Target, hypoxanthine phosphoribosyltransferase from the FCB group of bacteria: MRTLISEVDILARVRELAFQIAADDSTPPVVLGILNGAVPFMMELLRQFPEDYAQSADWDFVDASSYAGEVSTGIVKIDRGPVMDCSGRPVLVVDGIVDTGRTIDAVLRHLHTLSPSTVRVATLLDKPSRRVVSVPVDYCGFEIDDHFVVGFGMDVDQRYRSLRFIGVVDDDTEV

Starting antibody Fv: VH: QVQLVQSGAEVKKPGASVKVSCKASGYTFTIYPMHWVRQAPGQGLEYMGWIGGGNGNTNYAQKFQGRVTMTRDTSISTVYMEVRRLRSDDTAVYYCATLSPLLDVWGQGTLVTVSS VL: DIVMTQSPSSLSASVGDRVTITCRASQNISYALHWYQHEPGKAPKLLIYAADLLAGGVTSRFSGSGSGTDFTLTISTLQPEDFATYYCLQNYEGKYTFGGGTKVDIK

Predicted complex (target, then binder):
């Protein structure tokens, strides 16, 4: 495993994104994190909002899963939607990484049924080379090549989520 | 089970107001907006507006802006929809509904008859 | 407000027929279109949401397609219980509009 993005660079970039989000829309949103990978990024983002903006932002989580079994078509199911009232409010969806776009697409289709005023997407990592479904990415921490990454919420077999940096795991090409 | 129970039928004269209630049960009222839809005799479904169950934000269809007011009471999980300055063409069955793929529930409907 | 033009306004069909119904939006609404079935005397029932996603408990005879401005509901093999009125509903950016409806009658 090698370091792709250091802790210092992650924290600096997340602070930039937090201030950009607040500057773009002075109305604090409902911030929705996609479990589990988004959690470290989302918590840092909330910590870095300008102080008065942070006090008025609400936050909650969305639990989504791929349905694989005998019907393996890449369908994403929302297992738990938000419990926060999104009606007429700006919503900021937060994910750790966007690759195929399937999870973001499913979450957005669900959220539109809750009558938000706007919906924006923030992600720590974006892998546009893996895109299968076109989705908006309004705020992007880092665009990366097609690497298998871990750390800062991202895992392999439930391992490495707590790394403070983003690491690359190459299958058989790494020593 | 999820239910939406509406108040009973009403007969009104032109120029009056009507207030229809919709009581929700079996789900967390504050998560979903409540929608109002009507159907006049021999006509299709007509969208009226929504109210957020938790935050009380509203959005009214343009046709009803200025004539419709929606309110809610979260302590009893109830939404109220009032139409003012009634006309004979407001005669319809009025429905409350959740309009969500995770929660597709409609009230039984409330007939409002406006006759001079 | 966004205008939804639904066609046809009515049609006659036999059990076993393939039926298609269309809705056109006055502007791009992405995937924000849903299909409802309404039998007289019953509450409307969601069939398809977000253009092409099948609602829970709905038979796979129903399918939806389209995005942007043009949308289609298809009933692959019409059954006796499918004779009803069908409505599209758009909800782009928290604003809602029904189409005019399509009555499907037995031939």
């Amino acid at each position: 495993m090698r370091t792709l993005i250091s802790e210092v660079d992650i924290l600096a970039r997340v602070r930039e994104l937090a201030f950009q989000i607040a500057a773009d829309d002075s109305t604090p949103p409902v911030v929705l994190g996609i479990l589990n990978g988004a959690v470290p990024f989302m918590m840092e983002l909330l910590r870095q909002f300008p102080e008065d903006y942070a006090q008025s932002a609400d936050w909650d989580f969305v639990d989504a899963s791929s349905y694989a079994g005998e019907v393996s078509t890449g369908i994403v199911k929302i297992d738990r939607g938000p419990v926060m009232d999104c009606s007429g409010r700006p919503v900021l969806v937060v994910d750790g990484i966007v690759d195929t776009g399937r999870t973001i697409d499913a979450v957005l289709r669900h959220l539109h049924t809750l009558s938000p005023s706007t919906v924006r997407v923030a992600t720590l990592l974006d892998k546009p080379s893996r895109r299968v479904v076109s989705v908006p990415v309004d705020y992007c921490g880092f665009e990366i090549d097609d690497h298998f990454v871990v750390g800062f919420g991202m895992d392999v077999d439930q391992r490495y989520r707590s790394l403070r940096f983003i690491g690359v795991v190459d299958d058989d090409t790494e020593v | 089970q999820v239910q939406l129970v509406q108040s009973g039928a009403e007969v009104k004269k032109p120029g009056a107001s009507v207030k229809v209630s919709c009581k929700a049960s079996g789900y967390t009222f504050t998560i979903y907006p409540m929608h109002w839809v009507r159907q006049a005799p021999g006509q299709g479904l007509e969208y009226m507006g929504w109210i957020g169950g938790g935050n009380g934000n509203t959005n009214y269809a343009q046709k009803f802006q200025g004539r419709v007011t929606m309110t809610r009471d979260t302590s009893i999980s109830t939404v109220y929809m009032e139409v003012r300055r009634l006309r004979s063409d407001d005669t319809a069955v009025y429905y409350c509904a959740t309009l969500s793929p995770l929660l597709d529930v409609w009230g039984q409907g409330t007939l409002v008859t406006v006759s001079s | 407000d966004i205008v939804m033009t639904q066609s046809p306004s009515s049609l006659s069909a036999s059990v076993g027929d393939r039926v298609t119904i269309t809705c056109r939006a006055s502007q791009n609404i992405s995937y924000a279109l849903h299909w409802y079935q309404h039998e007289p005397g019953k509450a409307p029932k969601l069939l398809i949401y977000a253009a092409d996603l099948l609602a829970g408990g709905v038979t796979s005879r129903f399918s939806g397609s389209g995005s942007g401005t043009d949308f289609t509901l298809t009933i692959s093999t019409l059954q006796p219980e499918d004779f009803a009125t069908y409505y599209c509903l758009q909800n782009y950016e928290g604003k809602y509009t029904f189409g005019g409806g399509t009555k499907v009658d037995i031939k």

HC and LC mark heavy- and light-chain residues, numbered sequentially along each chain; residues without a prefix belong to the target. All structures and binding outcomes here were predicted, not measured.

The site comprised a helix and neighboring loops. HC CDR-H2 hydrogen-bonded to loop residues Asp85 and Ser87, while CDR-H1 rested on Val83 and Leu114. The LC gathered around Arg109 on the helix and hydrogen-bonded to His112 and Ser115.

## Mutant 1: CDR-L2 and L3

LC Asp52 was changed to Ser, LC Leu53 to Val and LC Tyr96 to Arg. The aspartate had formed a salt bridge with Arg109, the leucine had lain against that arginine, and the tyrosine had hydrogen-bonded to Ser115. Predicted affinity fell far below that of the starting design, which was retained. No reliable binding mode emerged. Disturbing the Arg109 and Ser115 contacts together may have been too much, but no single change could be blamed.

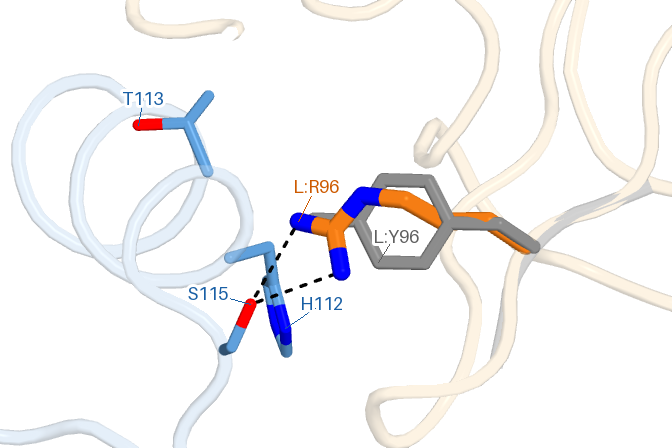
LC Tyr96 to Arg near His112, Thr113 and Ser115, with the old side chain gray, the new one orange and target residues blue. The close-ups each come from a single predicted structure, whose polar contacts are dashed; only those that persist from model to model count as bonds in the text.

## Mutant 2: CDR-H1

HC Ile31, which lay against Val83, was changed to Phe. Affinity seemed about the same in the prediction, and the change was not kept. The ring also rested on Val83, and the HC Gly53 backbone gained a hydrogen bond to Asp85. The valine apparently accepted either hydrophobic partner.

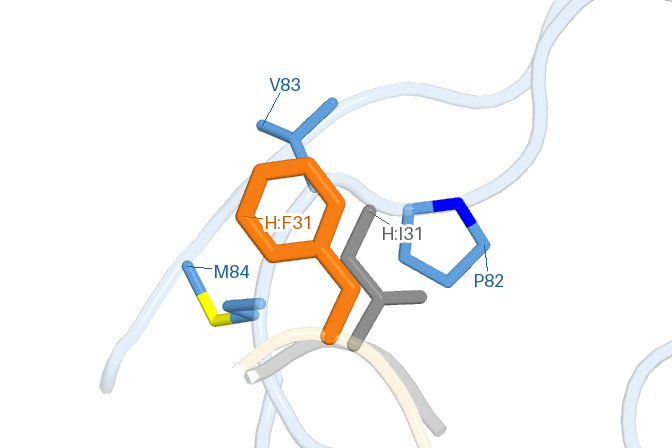
HC Ile31 to Phe beside Pro82, Val83 and Met84.

## Mutant 3: three HC loops

HC Ile31 was changed to Arg, HC Asn57 to Arg and HC Leu99 to Pro. The old residues had, respectively, contacted Val83, hydrogen-bonded to the Ser87 backbone and grazed Thr113. Together the changes were expected to strengthen the complex, and this became the best design so far.

HC Arg31 still met Val83, and HC Pro99 still grazed Thr113. HC Arg57 traded the hydrogen bond for packing against Gly88 and Arg89, despite the latter's like charge. The bond from HC Gly53 to Asp85 appeared again, while HC Pro101 and HC Leu102 lost their packing on Thr113 and His110. These mixed effects did not reveal which change helped.

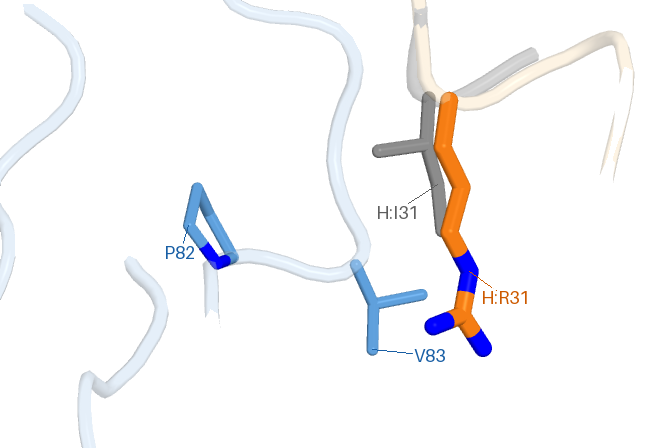
HC Ile31 to Arg beside Pro82 and Val83.

## Mutant 4: CDR-L1

LC Ala32, which had no consistent contact with the target, was changed to Pro. Against the best design so far, the mutant won on predicted affinity and was carried forward. The proline ring settled against His112. It probably supplied packing that a methyl group could not, and may also have stiffened the loop.

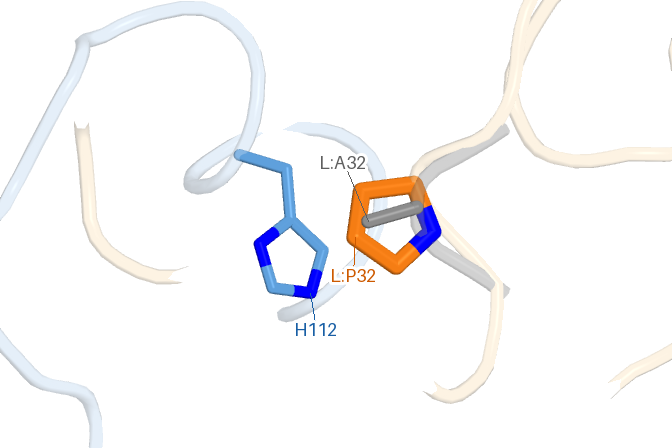
LC Ala32 to Pro beside His112.

## Mutant 5: CDR-L3

LC Asn91, hydrogen-bonded to the His112 backbone, was changed to His. The models indicated a large setback, and the change was dropped. The histidine kept the bond and added packing on His112, but a backbone hydrogen bond between LC Gly94 and Pro116 disappeared. The bulkier ring may have displaced the rest of CDR-L3.

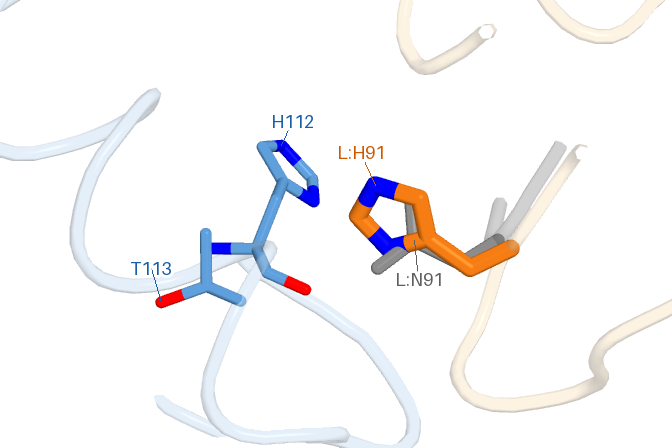
LC Asn91 to His near His112 and Thr113.

## Mutant 6: CDR-H2 and L2

HC Gly54 was changed to Ser, HC Arg57 to Tyr and LC Leu53 to Arg. The glycine backbone had bonded to Asp85, the arginine had lain along Gly88 and Arg89, and the leucine had contacted Arg109. Predicted affinity went sharply down, and the mutant was discarded. It could not be placed reliably on the target. Strain in the glycine-rich turn and repulsion from Arg109 were both plausible, though neither was tested alone.

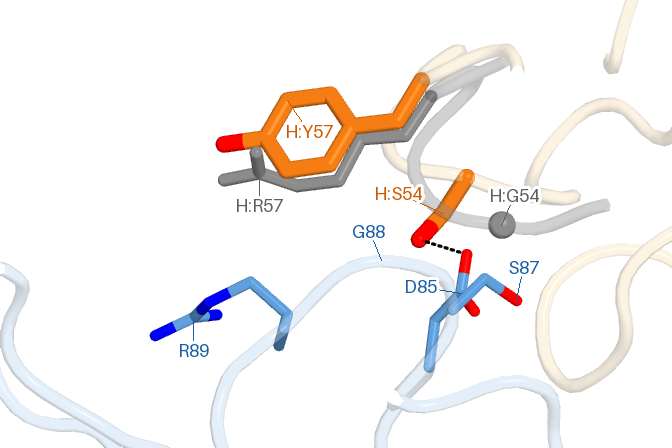
HC Arg57 to Tyr and HC Gly54 to Ser near Asp85, Ser87, Gly88 and Arg89.

## Mutant 7: CDR-H3, L1 and L3

HC Leu102 was changed to Phe, LC Tyr31 to Arg and LC Glu93 to Trp. At this stage the leucine rested on Thr113, the tyrosine brushed Arg109 and the glutamate lay against Ser117. Modelled affinity appeared far lower than that of the best design so far, which stood. With no dependable complex to inspect, crowding by the aromatic rings and a positive charge near Arg109 remained only possible causes.

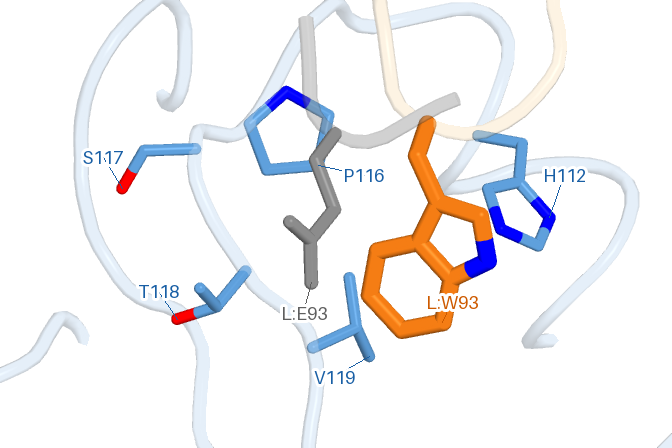
LC Glu93 to Trp near His112, Pro116, Ser117, Thr118 and Val119.

## Mutant 8: CDR-H2

HC Asn55 was changed to Ser. The asparagine had nestled against Asp85, bonding to it through its own backbone and to the backbones of Asp85 and Ser87 through its side chain. The change was expected to weaken the complex and was not kept. Serine retained hydrogen bonding only to Asp85, probably being too short to bridge the loop. HC Pro33 shifted from Leu114 to Ser87, and LC Tyr31 reached Leu108.

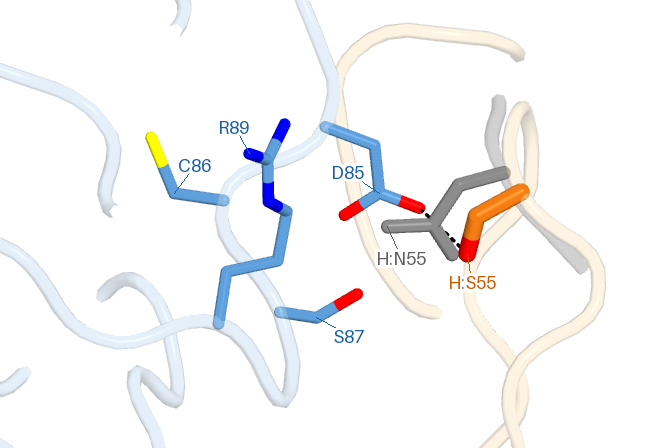
HC Asn55 to Ser beside Asp85, Cys86, Ser87 and Arg89.

## Mutant 9: CDR-H1

HC Arg31, in contact with Val83, was changed to Phe. The mutant roughly tied with the best design so far on predicted affinity, so arginine stayed. The ring reached Met84 as well as Val83, to no evident benefit. With mutant 2, this suggested a tolerant position that had contributed little to the gain in mutant 3.

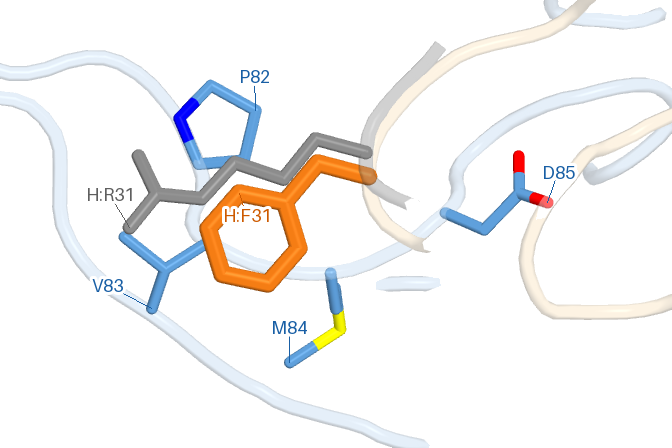
HC Arg31 to Phe near Pro82, Val83, Met84 and Asp85.

## Mutant 10: CDR-H2

HC Asn55, which bridged Asp85 and Ser87, was changed to Trp. This was predicted to be a major setback and was rejected. Only the bond from the residue's own backbone to Asp85 survived. Since both a smaller and a larger side chain had fared worse, the loop seemed to favor the particular reach and bonding geometry of the amide.

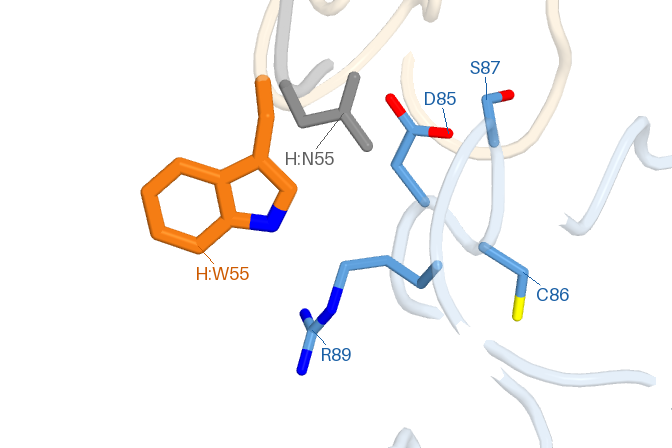
HC Asn55 to Trp beside Asp85, Cys86, Ser87 and Arg89.

## Mutant 11: CDR-L2

LC Asp52, the salt-bridge partner of Arg109, was changed to Tyr. Predicted affinity stayed essentially flat, and aspartate was retained. The tyrosine lay against Arg109. Aromatic rings associate well with arginine, so this contact may have compensated for the lost charge pair.

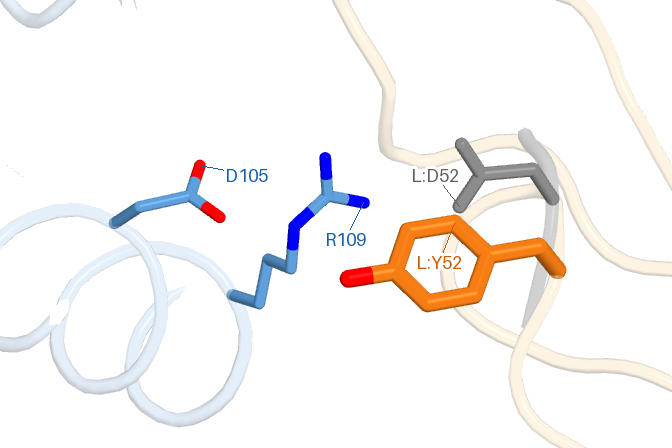
LC Asp52 to Tyr near Asp105 and Arg109.

## Mutant 12: CDR-H3

HC Pro101, by now without a persistent target contact, was changed to Thr. Computed affinity was seemingly far lower, and proline stayed. No trustworthy binding mode was found. Direct contacts did not explain the loss; the proline may have held CDR-H3 in shape.

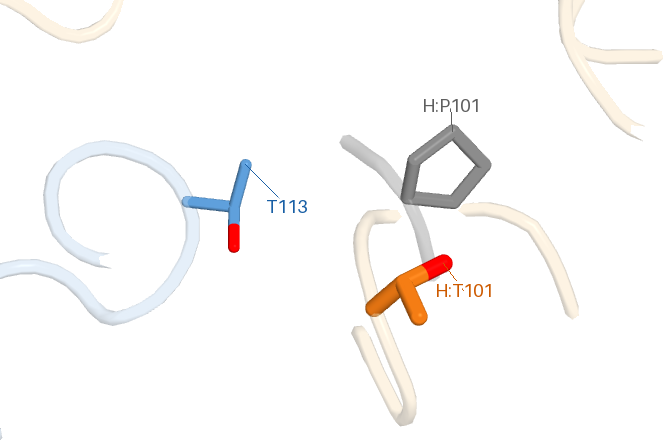
HC Pro101 to Thr near Thr113.

## Mutant 13: CDR-H2, H3 and L1

HC Asn55 was changed to His, HC Pro101 to Thr and LC Pro32 to Met. The asparagine had bridged Asp85 and Ser87, HC Pro101 had lacked a regular partner, and LC Pro32 had rested on His112. The combination was expected to weaken the complex greatly and was set aside. Its placement on the target was uncertain. The threonine alone had done as much in mutant 12, so the other changes could not be judged.

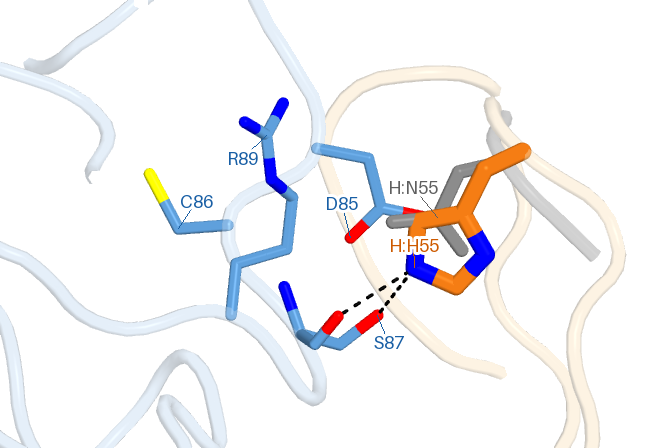
HC Asn55 to His beside Asp85, Cys86, Ser87 and Arg89.

## Mutant 14: CDR-H1 and H2

HC Tyr32 was changed to Phe, HC Gly52 to Asn and HC Asn55 to Leu. The tyrosine had contacted Leu114, the glycine had skimmed Asp85 and Ser87, and the asparagine had bonded to both. The mutant lost heavily on predicted affinity to the best design so far and was dropped. No convincing complex formed. Leucine cannot reproduce the amide's hydrogen bonds, and a side chain at HC position 52 may have crowded the loop, but the effects were not separated.

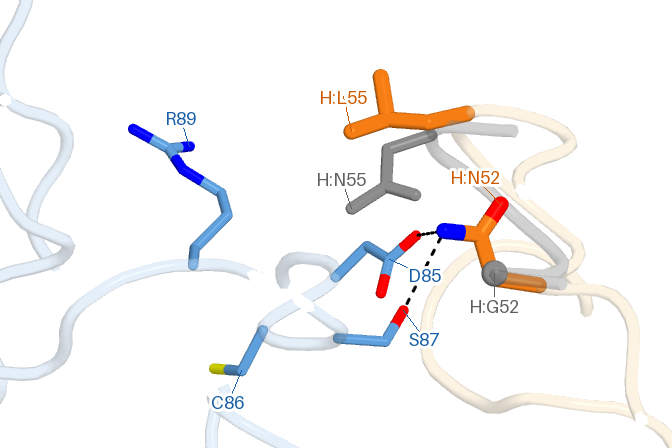
HC Asn55 to Leu and HC Gly52 to Asn near Asp85, Cys86, Ser87 and Arg89.

## Mutant 15: CDR-H3

HC Leu102, which rested on Thr113, was changed to Asn. The prediction pointed to an improvement, and the change was kept. The asparagine only brushed Thr113, while LC Tyr31 gained packing on Leu108. Less hydrophobic bulk may have let the LC settle closer, although the Leu108 contact had also appeared in mutant 8 and could not alone explain the gain.

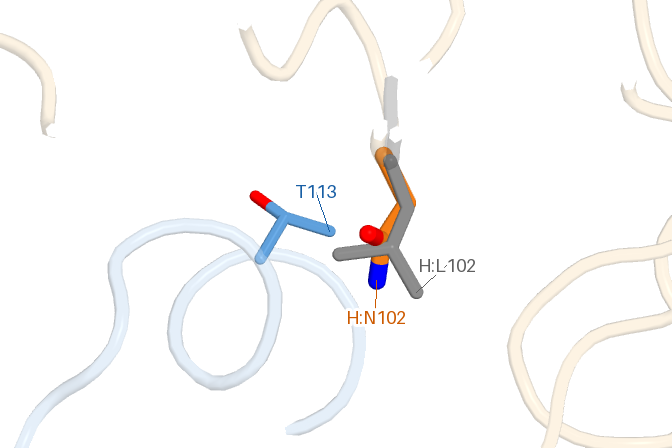
HC Leu102 to Asn near Thr113.

## The design and its target

Mutant 15 was the best overall, with a confidently modelled interface and far better predicted binding than the start. It carried HC Ile31 to Arg, HC Asn57 to Arg, HC Leu99 to Pro, HC Leu102 to Asn and LC Ala32 to Pro.

Final sequence: VH: QVQLVQSGAEVKKPGASVKVSCKASGYTFTRYPMHWVRQAPGQGLEYMGWIGGGNGRTNYAQKFQGRVTMTRDTSISTVYMEVRRLRSDDTAVYYCATPSPNLDVWGQGTLVTVSS VL: DIVMTQSPSSLSASVGDRVTITCRASQNISYPLHWYQHEPGKAPKLLIYAADLLAGGVTSRFSGSGSGTDFTLTISTLQPEDFATYYCLQNYEGKYTFGGGTKVDIK

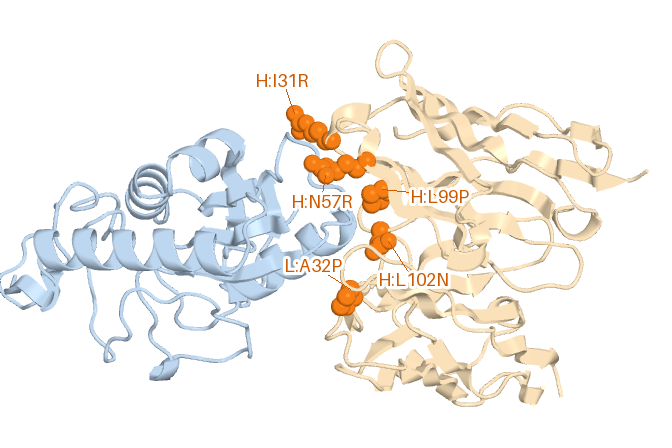
The whole final complex, with the target pale blue, the binder pale orange and side chains that differ from the start shown as orange spheres.

The predictions favored an amide at HC Asn55 to bridge Asp85 and Ser87, beside a glycine-rich turn offering backbone hydrogen bonds. Around His112 they favored the compact ring of LC Pro32 and the amide of LC Asn91. In CDR-H3 they preferred proline at HC position 101 and asparagine over leucine at 102. Arg109 accepted either an acid or an aromatic ring at LC position 52, and Val83 accepted Ile, Phe or Arg at HC position 31. HC Tyr32 on Leu114, HC Trp50 on Ser87 and Gly88, and LC Tyr96 at Ser115 also remained in the interface, though none was tested alone.

The models argued against replacing HC Asn55 or HC Pro101 and against enlarging LC Asn91. Positive charges facing Arg109 deserved caution too, although that evidence came only from combined changes.